Reading the interface of a minibinder for a DUF4242 protein

The starting design is a 66-residue minibinder that lays two helices against a DUF4242 domain-containing protein from an unclassified Mesorhizobium.

Target sequence: MQKYIIERAIPKVGTFEREQLREASRVSNTVLAELGPEIQWVESFVAEDKTFCVYLAKDEEIIQRHAKMSGFPATKITQVKRLFDPTTAHAGA

Starting design: SQLEKIIEANLGGMRVFREYADELAASGEASEEEVEALREWIDEWARNFFAWLPEAIEEERRRRLQ

A model of the two together, with the target as the first chain:
Amino acid sequence: MQKYIIERAIPKVGTFEREQLREASRVSNTVLAELGPEIQWVESFVAEDKTFCVYLAKDEEIIQRHAKMSGFPATKITQVKRLFDPTTAHAGA
Amino acid sequence: SQLEKIIEANLGGMRVFREYADELAASGEASEEEVEALREWIDEWARNFFAWLPEAIEEERRRRLQ
């Protein structure tokens, strides 16, 4: 499984409240249930007019299938190659 | 069926977001341009979904015939 960051340009998404986010989540989860275990939604970060969504997926193709089935346009899909954080500075890595 | 759930989820979602766009317009918290941009995003969502739907219906019909 590879990690991907999906950017979506969604006007005024930063103003969305619990109801709007719940509805978007419900649509996504319904599609994910159809696609099975080769795609997993991890979390999404909401900025003013953009989201950054973190997915684990077999490849980019299944992410595109999710986008078609949910109708949510995917603005940019970026594969995560590596992760590092403050602990990466420690020896033995 | 799962296809029926996906259809209901998309149609319901589009309705909820259209109502939200109307709420933003009525509140005055967003400019006319920002509300129009949100409405266009919802319309793009609808176009994407309805472009996919015929393929999904045909695939479901084919599965049932096997």

The binder's first helix follows the target's helical stretch from Thr15 to Glu34. Its second sets Trp41, Trp45 and Trp52 against target loops around Pro11 and Phe72 and a helix end at Met69. All structures and binding effects here are computed, not measured. Below, target residues are labelled as such; all others belong to the binder.

1. What do K5F, A9L and L24F do together? Ala9 lies against target Val27 and Thr30, its backbone hydrogen-bonded to target Arg26; Lys5 and Leu24 only graze the target. Result: The modelled interaction gets much weaker. All three larger side chains make contact, but Leu9 loses the hydrogen bond and Trp41 leaves target Pro73. Added bulk may keep the helices from seating closely.

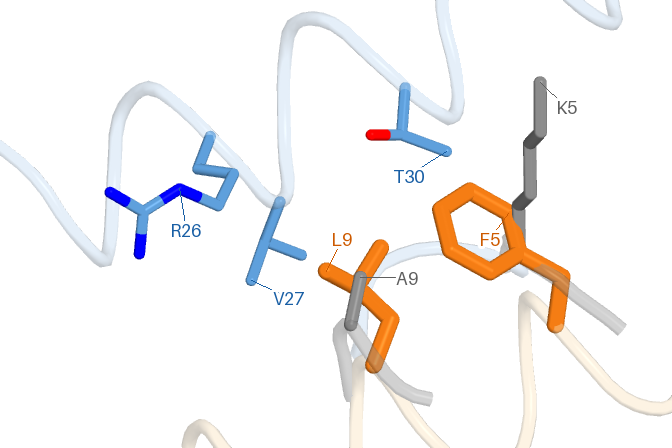
A9L and K5F beside target Arg26, Val27 and Thr30, with old side chains gray, new ones orange and target residues blue. In every panel, a dashed line is a polar contact in that particular model; the text goes by what most predictions agree on, which may be fewer bonds.

2. How do A9T, F17Y and F49E fare? Ala9 faces target Val27, Phe17 nestles among target Phe16, Gln20, Glu23 and Ala24, and Phe49 skims target Met69. Result: The variant scores far below the running best. It has no reliable modelled placement, so contacts cannot explain the loss, though each replacement adds polarity to a nonpolar site.

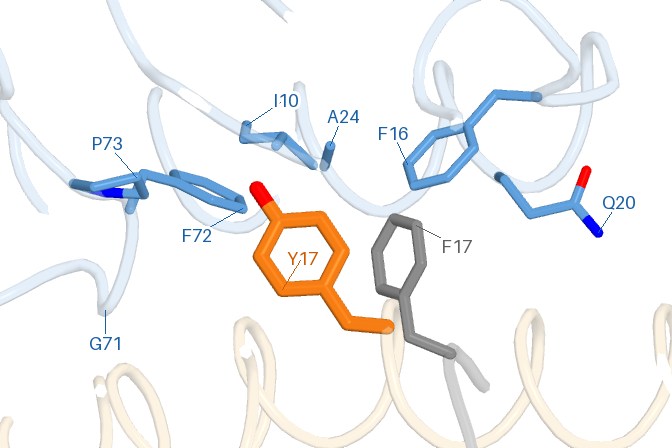
F17Y among target Phe16, Gln20, Ala24 and Phe72.

3. What about A9I with F17N, at the positions facing target Val27 and Phe16, respectively? Result: Predicted affinity decreases. Ile9 loses the bond to target Arg26, Asn17 reaches only target Gln20, and Tyr20 gives up its hydrogen bonds to target Thr15. A short amide probably cannot fill the ring's space, although Ile9 may share the blame.

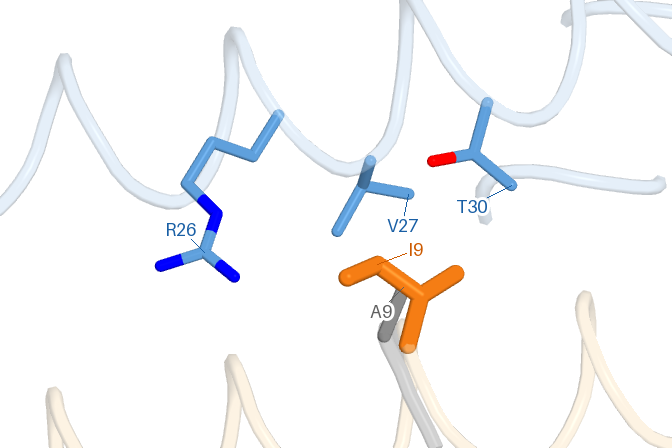
A9I beside target Arg26, Val27 and Thr30.

4. What follows from A9P and A37M, replacing the alanines against target Val27 and Pro11? Result: The pair is computed to be unfavorable. Both positions keep their nonpolar contacts, but the bond to target Arg26 disappears. Proline lacks a backbone NH and may distort the first helix.

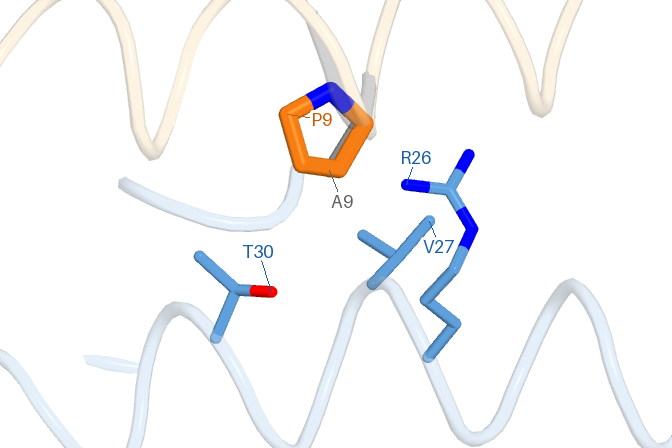
A9P next to target Arg26, Val27 and Thr30.

5. How does the binder take E8T and A9G? Glu8 brushes target Arg26, to which Ala9 is hydrogen-bonded. Result: The modelled interaction gets weaker. Thr8 makes no lasting contact, and Gly9 hardly reaches the target. Glycine removes a packing methyl group and loosens helices, either of which could matter.

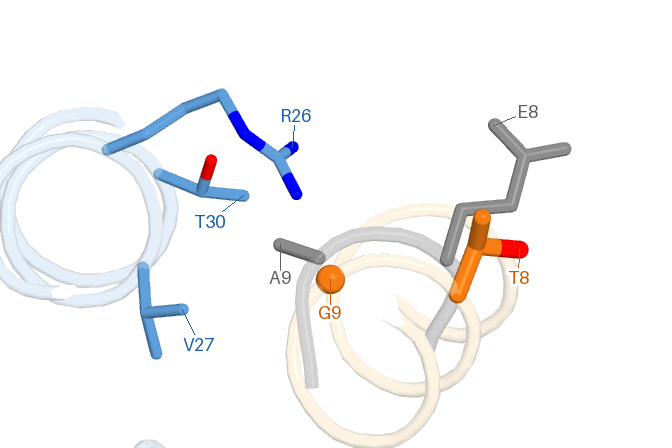
A9G and E8T near target Arg26, Val27 and Thr30.

6. What happens with F17L, L38K and F49N? Phe17 and Leu38 both touch target Phe16, while Phe49 lies at the interface's edge. Result: Predicted affinity decreases sharply, and no dependable binding arrangement emerges. Removing two rings and placing a charge by target Phe16 plausibly disrupts the nonpolar face.

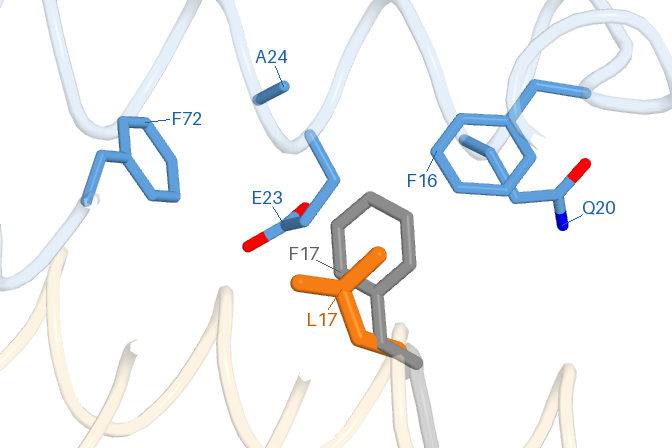
F17L, with the variant laid onto the earlier design's pose, near target Phe16, Gln20 and Ala24.

7. Where do Y20H and E34M lead? Tyr20 hydrogen-bonds to target Thr15 and rests against target Phe16 and Gln20; the binder's Glu34 forms a salt bridge with target Lys12. Result: The variant scores below the running best. His20 retreats to target Gln20, hydrogen-bonding there, and Met34 touches the lysine without pairing charges. Either loss could be responsible.

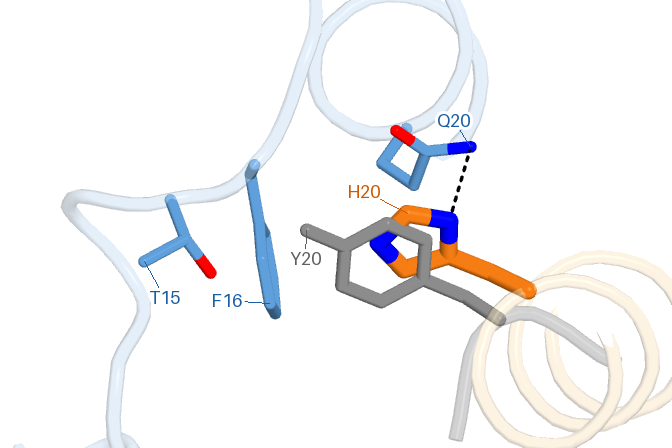
Y20H beside target Thr15, Phe16 and Gln20.

8. And Y20W, E34R and A37F, at positions meeting target Thr15, Lys12 and Pro11, respectively? Result: The combination is predicted to be deleterious. Arg34 takes over hydrogen bonding to target Thr15, Trp20 reaches target Glu17, and Phe37 covers target Pro11 and Lys12. However, the salt bridge goes, and Trp41 leaves target Pro11 and Pro73, suggesting that bulk displaces the second helix.

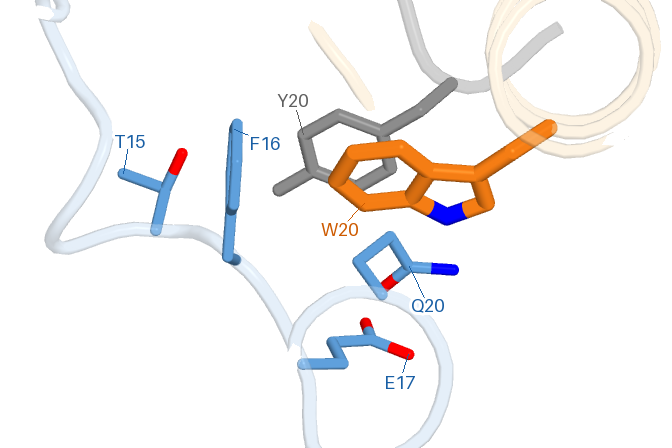
Y20W near target Thr15, Phe16, Glu17 and Gln20.

9. What comes of G13H and V16I? The backbone of Gly13 hydrogen-bonds to target Glu23, which Val16 also touches. Result: The modelled interaction gets far weaker, with no credible docked structure. Glycine lets helices approach closely, so a histidine ring may simply not fit, though its effect is not isolated.

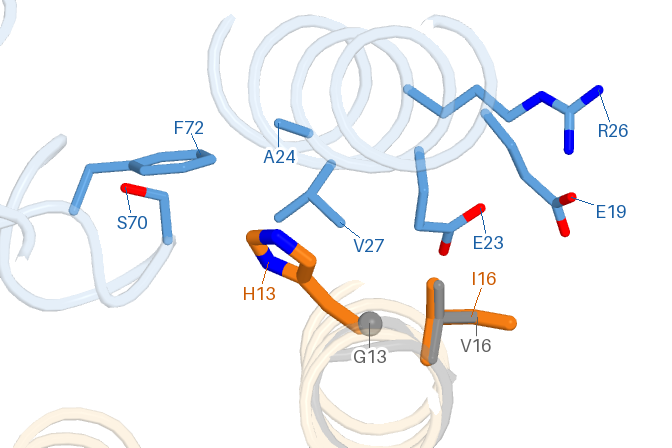
G13H and V16I near target Glu23, Ala24, Arg26 and Val27.

10. How do Q2R and L24E compare? Gln2 leans on target Glu34, and Leu24 lightly touches target Lys12 and Thr15. Result: Predicted affinity increases, and both replacements enter the running best. Arg2 forms a salt bridge with target Glu34, while Glu24 makes no steady contact. The charge pair is the likelier contributor, and the gain comes despite Tyr20 losing its bonds to target Thr15.

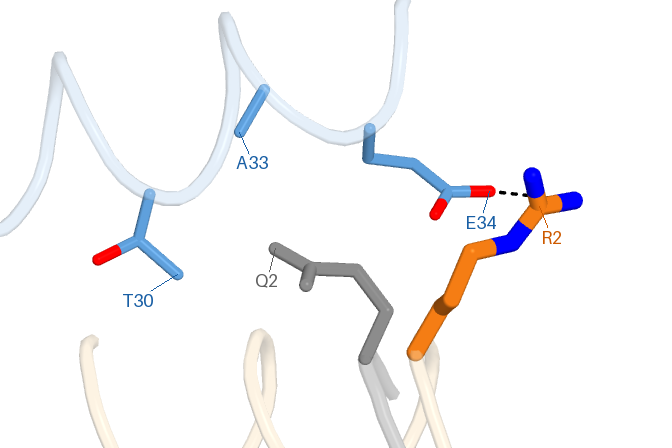
Q2R beside target Thr30, Ala33 and Glu34.

11. What is the effect of V16A, E24L and W52Y? Val16 touches target Glu23, Glu24 has no regular partner, and Trp52 lies against target Lys68 and Met69. Result: This variant scores above the running best and succeeds it, restoring the original Leu24. Ala16 and Tyr52 keep their predecessors' partners, while salt bridges appear from Lys5 to target Glu34 and from Glu55 to target Lys68. Smaller side chains may let the binder settle differently, but no single replacement can be credited.

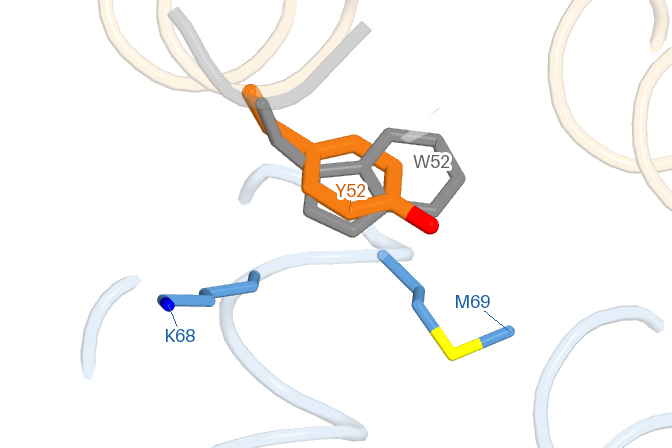
W52Y against target Lys68 and Met69.

12. What do L38I and E59D change? Leu38 contacts target Phe16, and Glu59 pairs with target Arg65. Result: They are predicted to be neutral, and neither is kept. Ile38 slips away from target Phe16, and the shorter Asp59 loses the salt bridge. Trp41 now touches that phenylalanine, perhaps compensating.

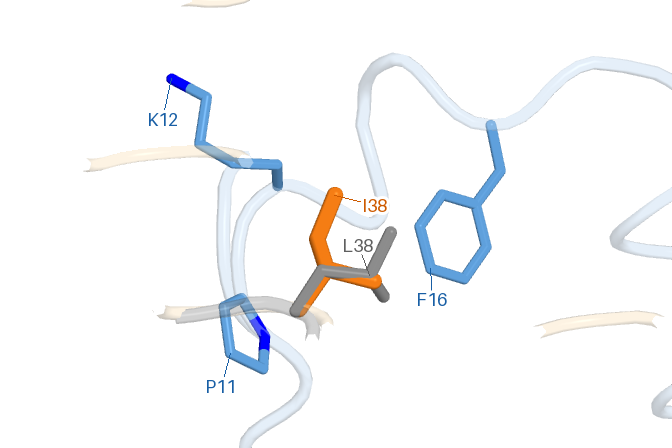
L38I near target Pro11, Lys12 and Phe16.

13. What of A9L, A16G and E55K? Ala9 contacts target Arg26 and Thr30, Ala16 meets target Glu23, and Glu55 pairs with target Lys68. Result: The set is computed to be highly unfavorable, and its placement is uncertain. Crowding at position 9, a more flexible helix and a lysine facing a lysine are all plausible causes.

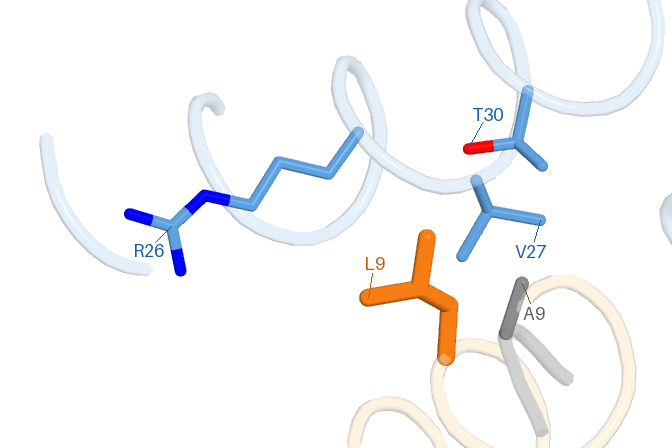
A9L beside target Arg26, Val27 and Thr30.

14. What does Y20R do alone? Tyr20 now touches target Phe16 and Gln20, without bonding to target Thr15. Result: The replacement is predicted to be beneficial and joins the running best. Arg20 keeps both contacts and hydrogen-bonds to the backbone of target Thr15, while the backbone of Ala16 bonds to target Gln20. Arginine's long chain apparently supplies packing and a well-placed donor together.

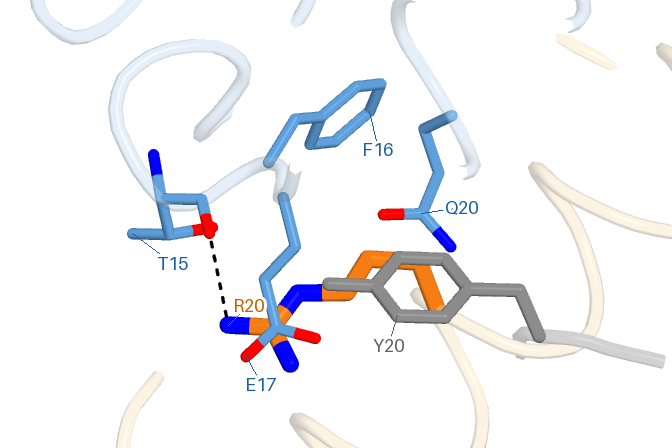
Y20R among target Thr15, Phe16, Glu17 and Gln20.

15. How does F17M fare, where the ring sits against target Phe16, Gln20 and Ala24? Result: Predicted affinity decreases. Met17 keeps target Phe16 and Ala24 but loses target Gln20, and the distant Glu55 loses a salt bridge to target Arg65. A flexible chain probably fills this site less well than a flat ring.

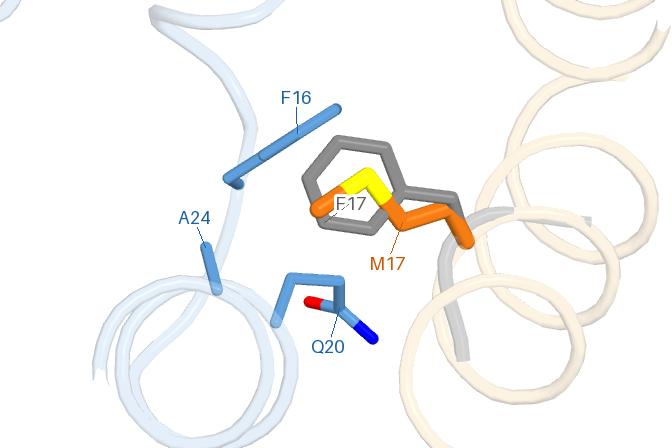
F17M against target Phe16, Gln20 and Ala24.

16. What happens with R2A, A16T and E59A? Arg2 and Glu59 pair with target Glu34 and Arg65, respectively; Ala16 meets target Gln20 and Glu23. Result: The modelled interaction gets weaker. Thr16 adds contact with target Glu19 but loses the backbone bond to target Gln20. Both salt bridges vanish, as does Glu55's to target Arg65, so lost charge pairing is a likely contributor.

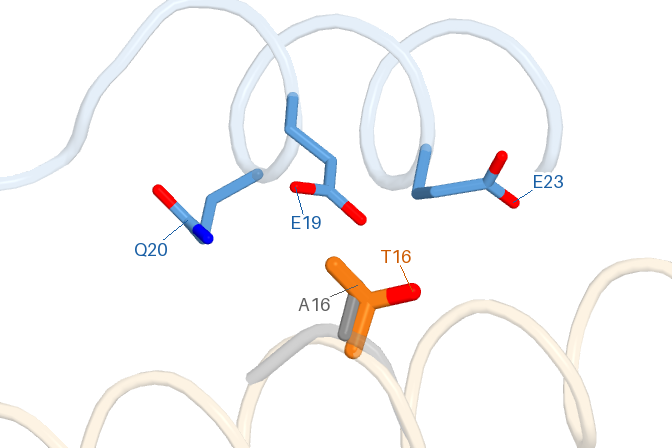
A16T near target Glu19, Gln20 and Glu23.

17. And A30I with E34M, when both the loop residue Ala30 and the binder's Glu34 touch target Lys12? Result: The variant scores below the running best. Met34 reaches target Lys12 and Thr15, but Ile30 loses contact, Ile6 leaves target Thr30 and Phe17 leaves target Ala24. Changes near the turn may shift the whole first helix.

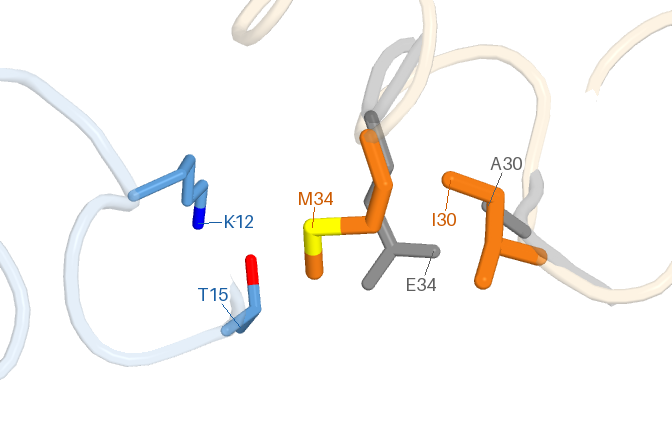
E34M and A30I near target Lys12 and Thr15, with the old binder laid onto the new pose.

18. Where do R20Q and E44S take the design? Arg20 bonds to the backbone of target Thr15, and Glu44 rests against target Pro73. Result: The pair is computed to be unfavorable. Gln20 keeps arginine's contacts and adds a bond to the side chain of target Thr15, whereas Ser44 scarcely reaches the proline. Lost packing or lost positive charge could be the cause; hydrogen bonding to the threonine is evidently not enough.

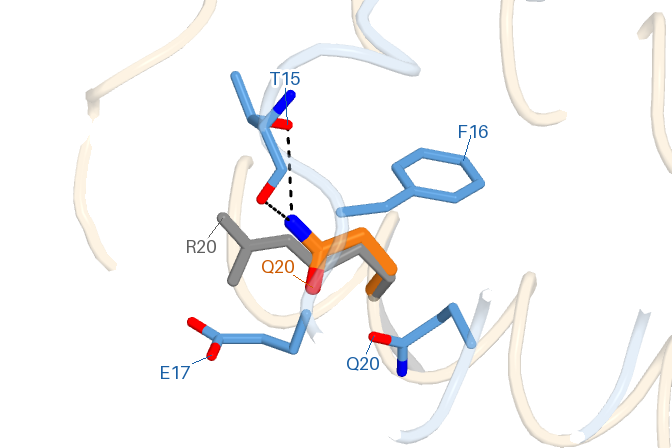
R20Q beside target Thr15, Phe16, Glu17 and Gln20.

19. What does F17Y do by itself, adding a hydroxyl to the ring against target Phe16, Gln20 and Ala24? Result: It is predicted to be deleterious. Tyr17 keeps the same neighbors, so local contacts do not explain the outcome, although Glu55 again loses target Arg65. The hydroxyl may be partly buried without a partner.

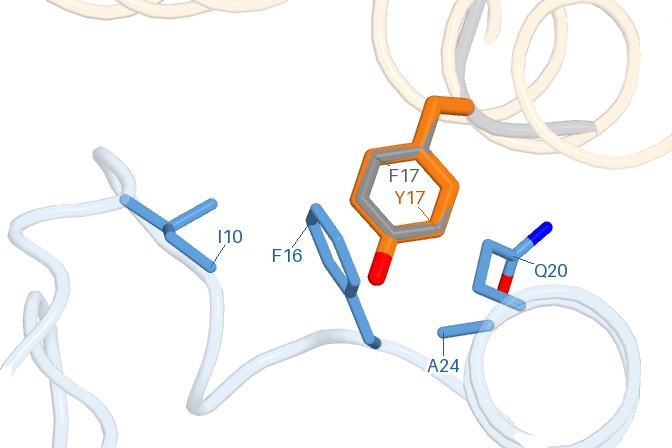
F17Y among target Ile10, Phe16, Gln20 and Ala24.

The best design overall is variant 14, carrying Q2R, V16A, Y20R and W52Y. It scores far above the start, with a confidently predicted interface.

Final design: SRLEKIIEANLGGMRAFRERADELAASGEASEEEVEALREWIDEWARNFFAYLPEAIEEERRRRLQ

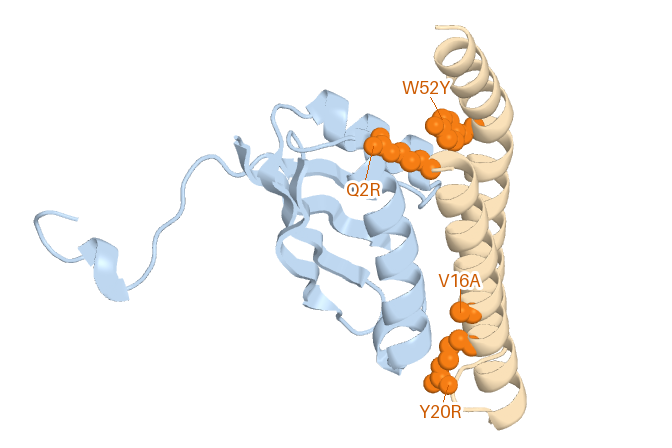
The final complex, with the target pale blue, the binder pale orange and side chains that differ from the start as orange spheres.

What does this target want? The predictions favor a nonpolar center, with Phe17 and Leu38 against target Phe16. Trp41 and Trp45 cover the target's loops and, like Asn48, hydrogen-bond to its backbone, though none of these three is ever varied. Along the first helix, the predictions favor small residues: Ala9, Gly13 and Ala16. Around the rim, they favor Arg20 reaching the backbone of target Thr15, Arg2 opposite target Glu34, Tyr52 against target Lys68 and Met69, and Glu55 and Glu59 facing the target's basic Arg65 and Lys68 patch, though shortening Glu59 is tolerated in one variant.

The evidence is cleanest at positions 17 and 20, where single replacements favor phenylalanine and arginine, respectively; the other preferences rest on combined changes. The predictions argue against bulk, proline or glycine at position 9, a ring at 13, polar groups in the nonpolar center, and stripping or reversing the rim's paired charges.